Nanobody variants against a pRiA4b Orf3-like protein

The target is a plasmid pRiA4b Orf3-like domain-containing protein from Alphaproteobacteria. The site spans helices and loops, where charged side chains lie among aliphatic and aromatic ones. All structures here, and every judgment of whether a change helps, harms or preserves binding, are computed rather than measured.

Target sequence: MTADALVILRIELLHTEPLVWRRVAVRGTTSLAALHKIIQAAMGWLDYHLWEFEVEGATYGLPDPDGMDWGRTIKRASTIKLQKLLDAGVETFGYVYDMGDNWEHQIIIERVEAAQPDQPYPQFLGGERRCPPEDCGGVPGYYDFLDDIAEPDKGRGSKKKKEALDWYGGPYDPDDIDEEQIRITLKRIANASRMKKAVNP

Starting nanobody (VHH, 118 residues): EVKLVESGGGLVQPGGSLRLSCAASGFNFIIFTMGWYRQTPGKQRDLVADIIGAMFIAYGDSVKGRFTISRDNTKNTVYLQMNSLKPEDTAVYYCAARHPFHGGTKYWGQGTQVTVSS

Here is the predicted structure of the unmutated complex.
Amino acid sequence: MTADALVILRIELLHTEPLVWRRVAVRGTTSLAALHKIIQAAMGWLDYHLWEFEVEGATYGLPDPDGMDWGRTIKRASTIKLQKLLDAGVETFGYVYDMGDNWEHQIIIERVEAAQPDQPYPQFLGGERRCPPEDCGGVPGYYDFLDDIAEPDKGRGSKKKKEALDWYGGPYDPDDIDEEQIRITLKRIANASRMKKAVNP
Amino acid sequence: EVKLVESGGGLVQPGGSLRLSCAASGFNFIIFTMGWYRQTPGKQRDLVADIIGAMFIAYGDSVKGRFTISRDNTKNTVYLQMNSLKPEDTAVYYCAARHPFHGGTKYWGQGTQVTVSS
Repeated sequence: MTADALVILRIELLHTEPLVWRRVAVRGTTSLAALHKIIQAAMGWLDYHLWEFEVEGATYGLPDPDGMDWGRTIKRASTIKLQKLLDAGVETFGYVYDMGDNWEHQIIIERVEAAQPDQPYPQFLGGERRCPPEDCGGVPGYYDFLDDIAEPDKGRGSKKKKEALDWYGGPYDPDDIDEEQIRITLKRIANASRMKKAVNP
Repeated sequence: EVKLVESGGGLVQPGGSLRLSCAASGFNFIIFTMGWYRQTPGKQRDLVADIIGAMFIAYGDSVKGRFTISRDNTKNTVYLQMNSLKPEDTAVYYCAARHPFHGGTKYWGQGTQVTVSS
């Protein structure tokens, strides 16, 4: 409790088969608002939609500034750090991205270690399966997209494949998580944080 | 067919401001990384700013704190707000679009001239 914690998180995208998952190392001082950005970067989401964490029955996200959350209490995700979840004995919690497509994630606290003082965080530790395309229509749209791109280049179904890839705008390999892009996006998170900490005597 | 059309360039005094716009069509705008590059004669195009998705932004060192990139997905448009302009910012500014995967093909607009002169 007095040591700076390193938290190993597994991020699983529910209802996917094969499972789409990632693993990251983050500091216990990471707020849930910061964790949202880390999940986005690690998964490959583009951060266009609302999101919420569900932790032991409480919802954390971005409350409406006018207090009009349709009778729901949404706590501000920037006000709670992962360390508080650790202290409470939380082992798993939920994260939903895009209230229309309803991308449900389970976040699993796999282990806690002492953080290394000179190591940059967050760190990407691995994963499998490419993130579904943004705005593809949730899990049903994801499987439709996968079916379409699995068609042969010629013959029946080739038009659907071409249309899906044209819509996506480039190649899609369901087994290639594009680790280099994940690292680029995580670096941008770290750089934004450094700008806010530029001055301290 | 990918099409990127820049506008908003012109002549401005040092310390002034300009806002560049880039209207995009022919691809899935929300998925693509959008960016601004600039080029002076005899040099390569340098990154000014780009934006991955909604909020993953990078700036060139010489423009940090002065320039702001943003995008409007309802208008398929990316913007560059340029404040505190310096003579060194004089260049042709190009809009660029790239699929977010590393090494994705980059598409270019025709460019718009920005000139900062007293």

Numbering runs sequentially along each chain and follows no antibody scheme. In the starting model, the binder's CDR1 lies against target Leu46, Tyr48 and Tyr168, its CDR2 reaches from Leu46 to the helix bearing Arg188, and its CDR3 meets Tyr168, Asp178 and Glu180. Each variant is made from, and compared with, the incumbent, the best design so far.

The binder with I52E is predicted to be weaker than the incumbent, here the starting design. Ile52 in CDR2 rests against target Arg188, whereas glutamate only grazes Gln181, Thr185 and Arg188, and binder Ala58 loses its contact with that arginine. No salt bridge forms, suggesting that nonpolar packing serves this position better than an opposite charge.

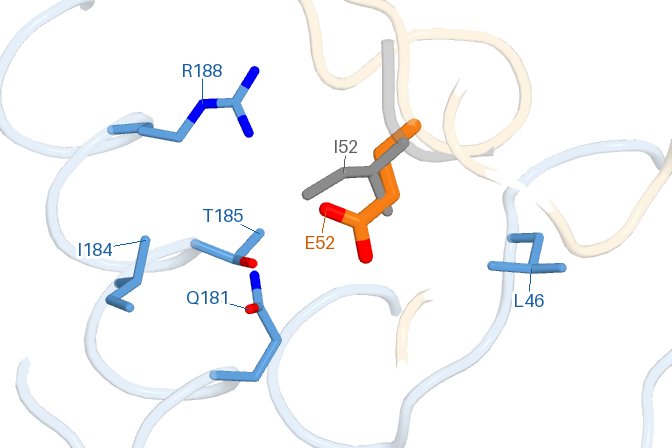
I52E beside target Leu46, Gln181, Thr185 and Arg188, with the old side chain gray, the new one orange and target residues blue. In every panel, a dashed line is a polar contact in that particular model; only those that persist from model to model count as bonds in the text.

For the M55S variant, the computed verdict is a greatly improved binder. Met55 in CDR2 hardly reaches target Lys37 and Asp47, while serine hydrogen-bonds to both. A small hydroxyl group probably suits this charged patch better than a long nonpolar chain. Binder Arg98 also gains a hydrogen bond to target Gln181. M55S is carried forward.

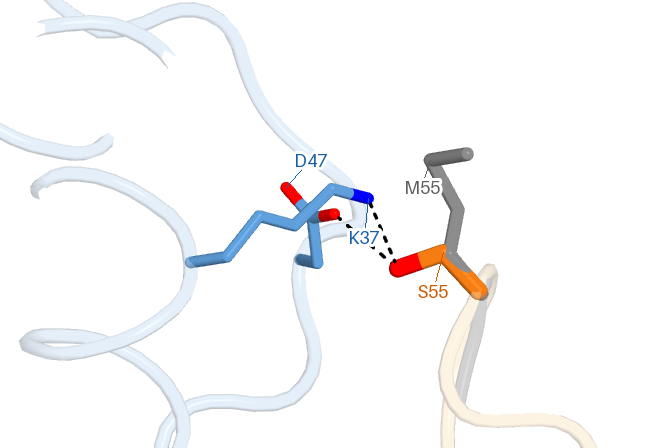
M55S with target Lys37 and Asp47.

With D50P/S55G in place, the target is predicted to be engaged far worse than by the incumbent. These CDR2 replacements remove the carboxylate that pairs with target Arg188 and the hydroxyl that bonds to Lys37 and Asp47. Proline and glycine may also alter the backbone. The variant has no reliable pose, and the loss cannot be apportioned between the replacements.

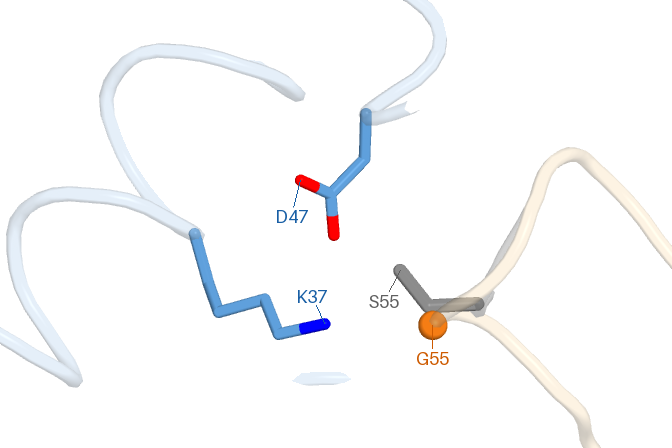
S55G near target Lys37 and Asp47, with the variant laid onto the earlier design's pose.

As far as modelled binding goes, H102N is neutral. His102 in CDR3 lies against target Glu180 and bonds through its backbone to Asp178; asparagine sits against Pro171 instead. The arrangements appear to be of similar value, and the incumbent stays.

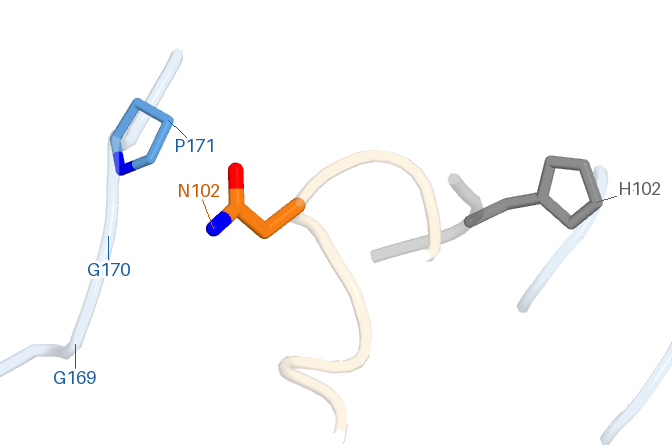
H102N near target Gly169, Gly170 and Pro171, with the old binder laid onto the new pose.

Following G53D/F56S, the complex is expected to be far less stable. In the incumbent's CDR2, Gly53 just brushes target Leu46 and Tyr48, while Phe56 nestles among Lys37, Gln40, Ala41, Thr185 and Ile189, its backbone bonded to Arg188. Losing the ring or adding a charge beside target Leu46 could each be costly, but no dependable pose emerges and neither replacement is isolated.

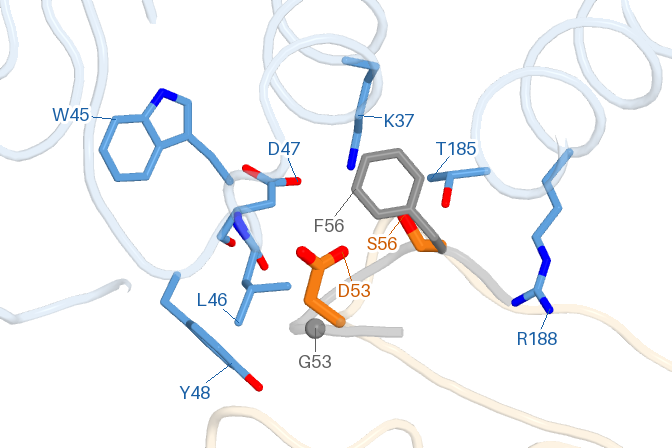
G53D/F56S near target Lys37, Leu46, Tyr48, Thr185 and Arg188, with the variant laid onto the earlier design's pose.

The binder with I52L is predicted to be weaker than the incumbent. Leucine contacts target Leu46 in place of Arg188. Since glutamate also gives up close packing on the arginine, the likely requirement is isoleucine's particular shape, which hydrophobicity alone does not replace.

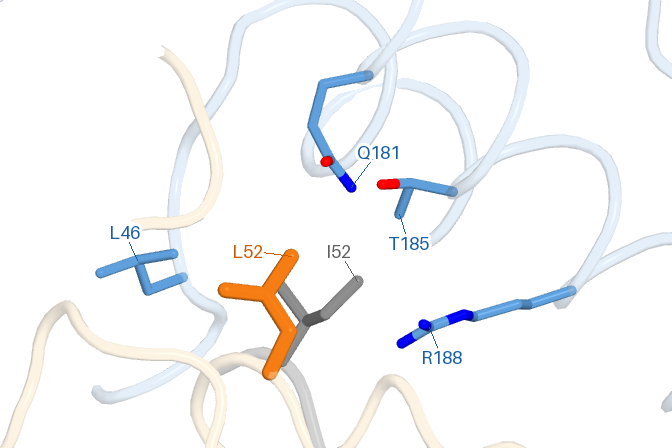
I52L among target Leu46, Gln181, Thr185 and Arg188.

For the G53M variant, the computed verdict is a severely impaired binder. A long side chain is added where glycine lies near target Leu46 and Tyr48. There is no trustworthy pose to inspect, so crowding, or a backbone shape that needs glycine, remains an inference.

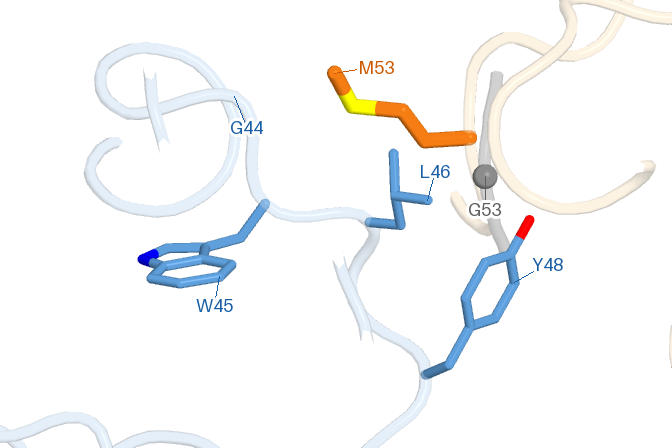
G53M with target Gly44, Trp45, Leu46 and Tyr48.

With D50Y in place, modelled engagement of the target is far worse. Tyrosine hydrogen-bonds to target Arg188 but cannot supply aspartate's salt bridge. Binder Ile52 also loses its packing on that arginine, and binder Phe56 loses its backbone bond to it and its contact with target Ile189. The compact, charged Asp50 seems to hold the arginine where the rest of CDR2 can use it.

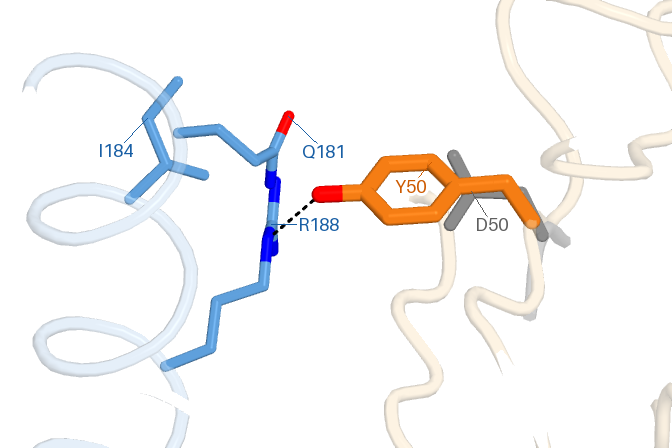
D50Y with target Gln181, Ile184 and Arg188.

For predicted binding, G53L is strongly detrimental. Like methionine, leucine leaves the binder without a credible placement. A hydrophobic group might seem a natural partner for target Leu46 and Tyr48, but this position apparently does not accommodate one well.

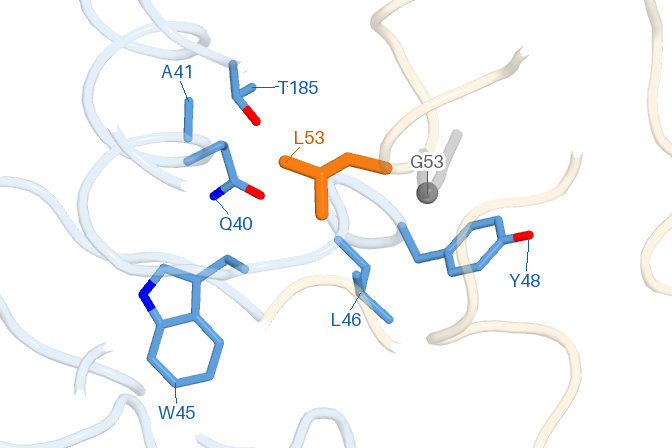
G53L among target Gln40, Trp45, Leu46, Tyr48 and Thr185.

Following R98E/H102Q, the complex is computed to be about equally stable. In CDR3, Glu98 has no lasting target contact where arginine bonded to Gln181, and Gln102 only skims Asp178, giving up histidine's backbone bond there and its packing on Glu180. Those contacts seem dispensable, although opposing effects could cancel. Neither replacement is kept.

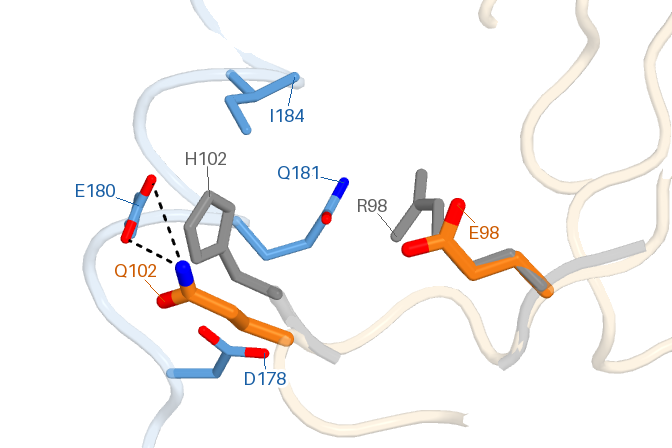
R98E/H102Q with target Asp178, Glu180, Gln181 and Ile184.

The binder with G53W is predicted to be far weaker than the incumbent. Tryptophan lies against target Gly44, Trp45, Leu46 and Tyr48, where glycine made only glancing contact, but the interface shifts elsewhere. Binder Ile31 loses target Tyr168, binder Phe32 loses Gly169, and binder Arg98 loses its bond to Gln181. New CDR1 contacts with target Leu46, Tyr168 and Gly169 apparently do not compensate. As with methionine and leucine, bulk here probably disturbs the wider fit.

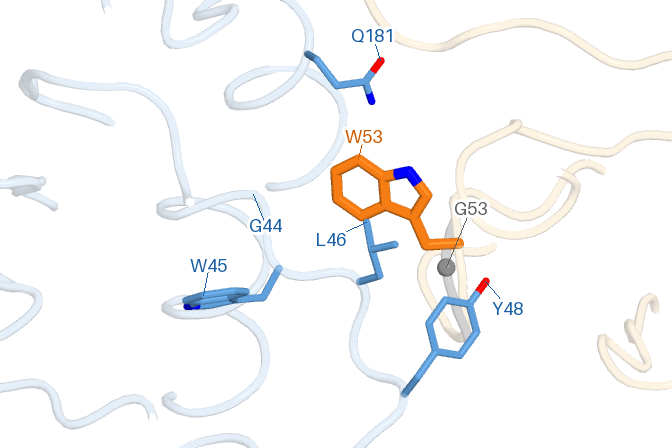
G53W with target Gly44, Trp45, Leu46, Tyr48 and Gln181.

For the H102Y variant, the computed verdict is an equivalent binder. Tyrosine keeps no persistent target contact, yet dropping histidine's contacts with Asp178 and Glu180 has little effect. Together with asparagine and glutamine, this suggests a tolerant position. The incumbent retains His102.

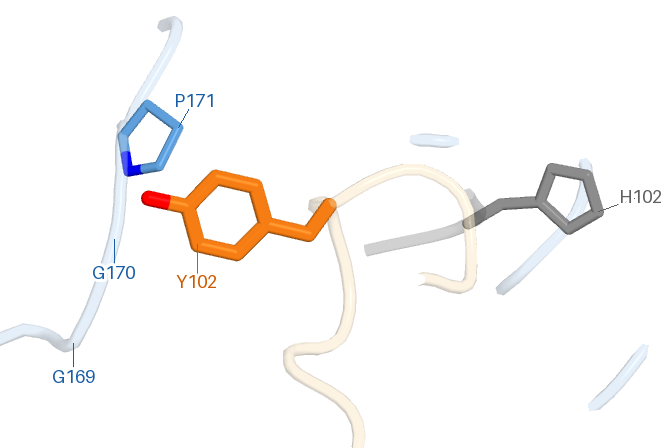
H102Y near target Gly169, Gly170 and Pro171, with the old binder laid onto the new pose.

With I31Y/P100T in place, the target is predicted to be engaged better than by the incumbent. In CDR1, Tyr31 keeps isoleucine's contacts with target Leu46 and Tyr168, extends to Glu134 and Trp167, and hydrogen-bonds to the Glu134 backbone. In CDR3, Thr100 settles against target Gln181, where proline only brushed that residue and Asp178. Binder Phe101 gains packing on target Gly44 and Leu46 and a backbone bond to Arg130, while binder Phe32 loses Gly169. The larger ring, a CDR3 freed from proline's constraint, or both may be responsible. Both replacements are carried forward.

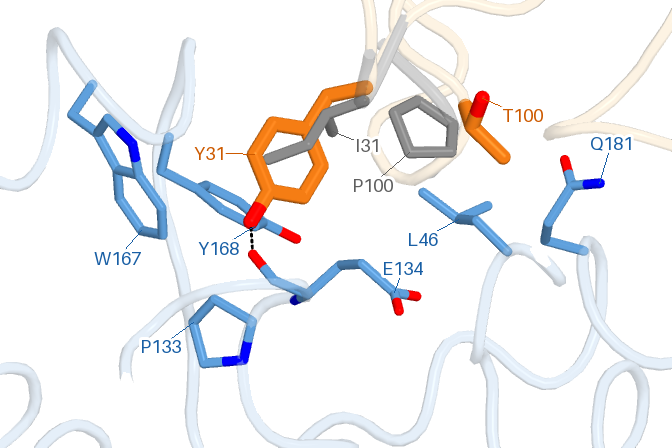
I31Y/P100T with target Leu46, Glu134, Trp167, Tyr168 and Gln181.

As far as expected binding goes, G103R is neutral. Gly103 in CDR3 has no regular partner, whereas arginine forms salt bridges with target Asp178 and Glu180 and leans on the latter. The contacts do not explain the lack of gain, though such charge pairs often repay little more than the cost of displacing water. Glycine stays.

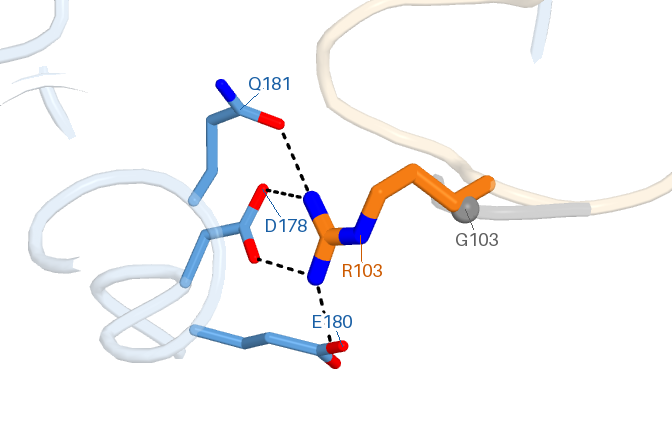
G103R with target Asp178, Glu180 and Gln181.

Following Y31F, the modelled complex is more stable. Phenylalanine gives up the hydrogen bond to the target's Glu134 backbone and the contact with Leu46, keeps its packing on Glu134, Trp167 and Tyr168, and adds Pro133. This patch of rings seems to prefer a plain aromatic group, with the hydroxyl perhaps costing more to bury than its bond returns. Y31F is kept.

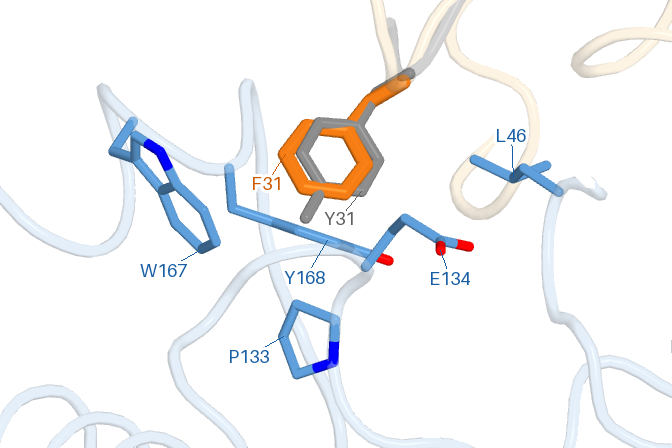
Y31F with target Leu46, Pro133, Glu134, Trp167 and Tyr168.

The best design overall is I31F/M55S/P100T. It is predicted to bind far better than the start, and its interface is modelled with confidence.

Final sequence: EVKLVESGGGLVQPGGSLRLSCAASGFNFIFFTMGWYRQTPGKQRDLVADIIGASFIAYGDSVKGRFTISRDNTKNTVYLQMNSLKPEDTAVYYCAARHTFHGGTKYWGQGTQVTVSS

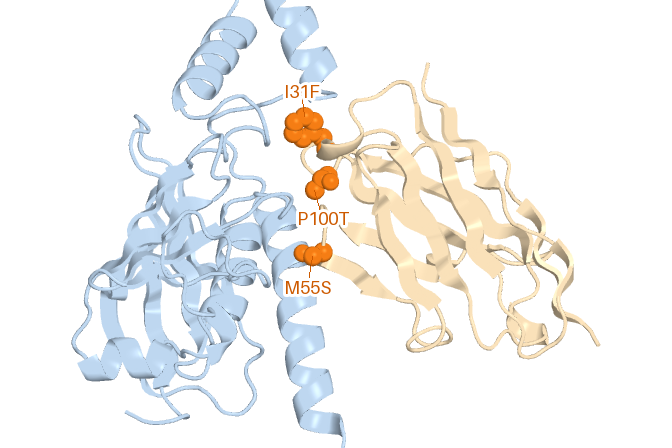
The whole final complex, with the target pale blue, the binder pale orange and the I31F/M55S/P100T side chains as orange spheres.

The predictions favor a binder anchored by CDR2: Asp50 to pair with target Arg188, Ile52 to lie against it, glycine at 53, and a small hydrogen-bonding serine at 55 facing target Lys37 and Asp47. Binder Phe56 packs broadly against the target's helices and looks worth preserving, although it is never replaced alone. In CDR1, they favor phenylalanine over tyrosine at 31, against target Pro133, Trp167 and Tyr168. Binder Thr100 belongs to the best design, but its own contribution is unresolved.

They disfavor bulk at binder position 53, even when it adds contacts, as well as tyrosine in place of Asp50 and either glutamate or leucine in place of Ile52. Binder positions 98, 102 and 103 appear tolerant of the replacements tried, and adding salt bridges to target Asp178 and Glu180 from position 103 brings no predicted gain.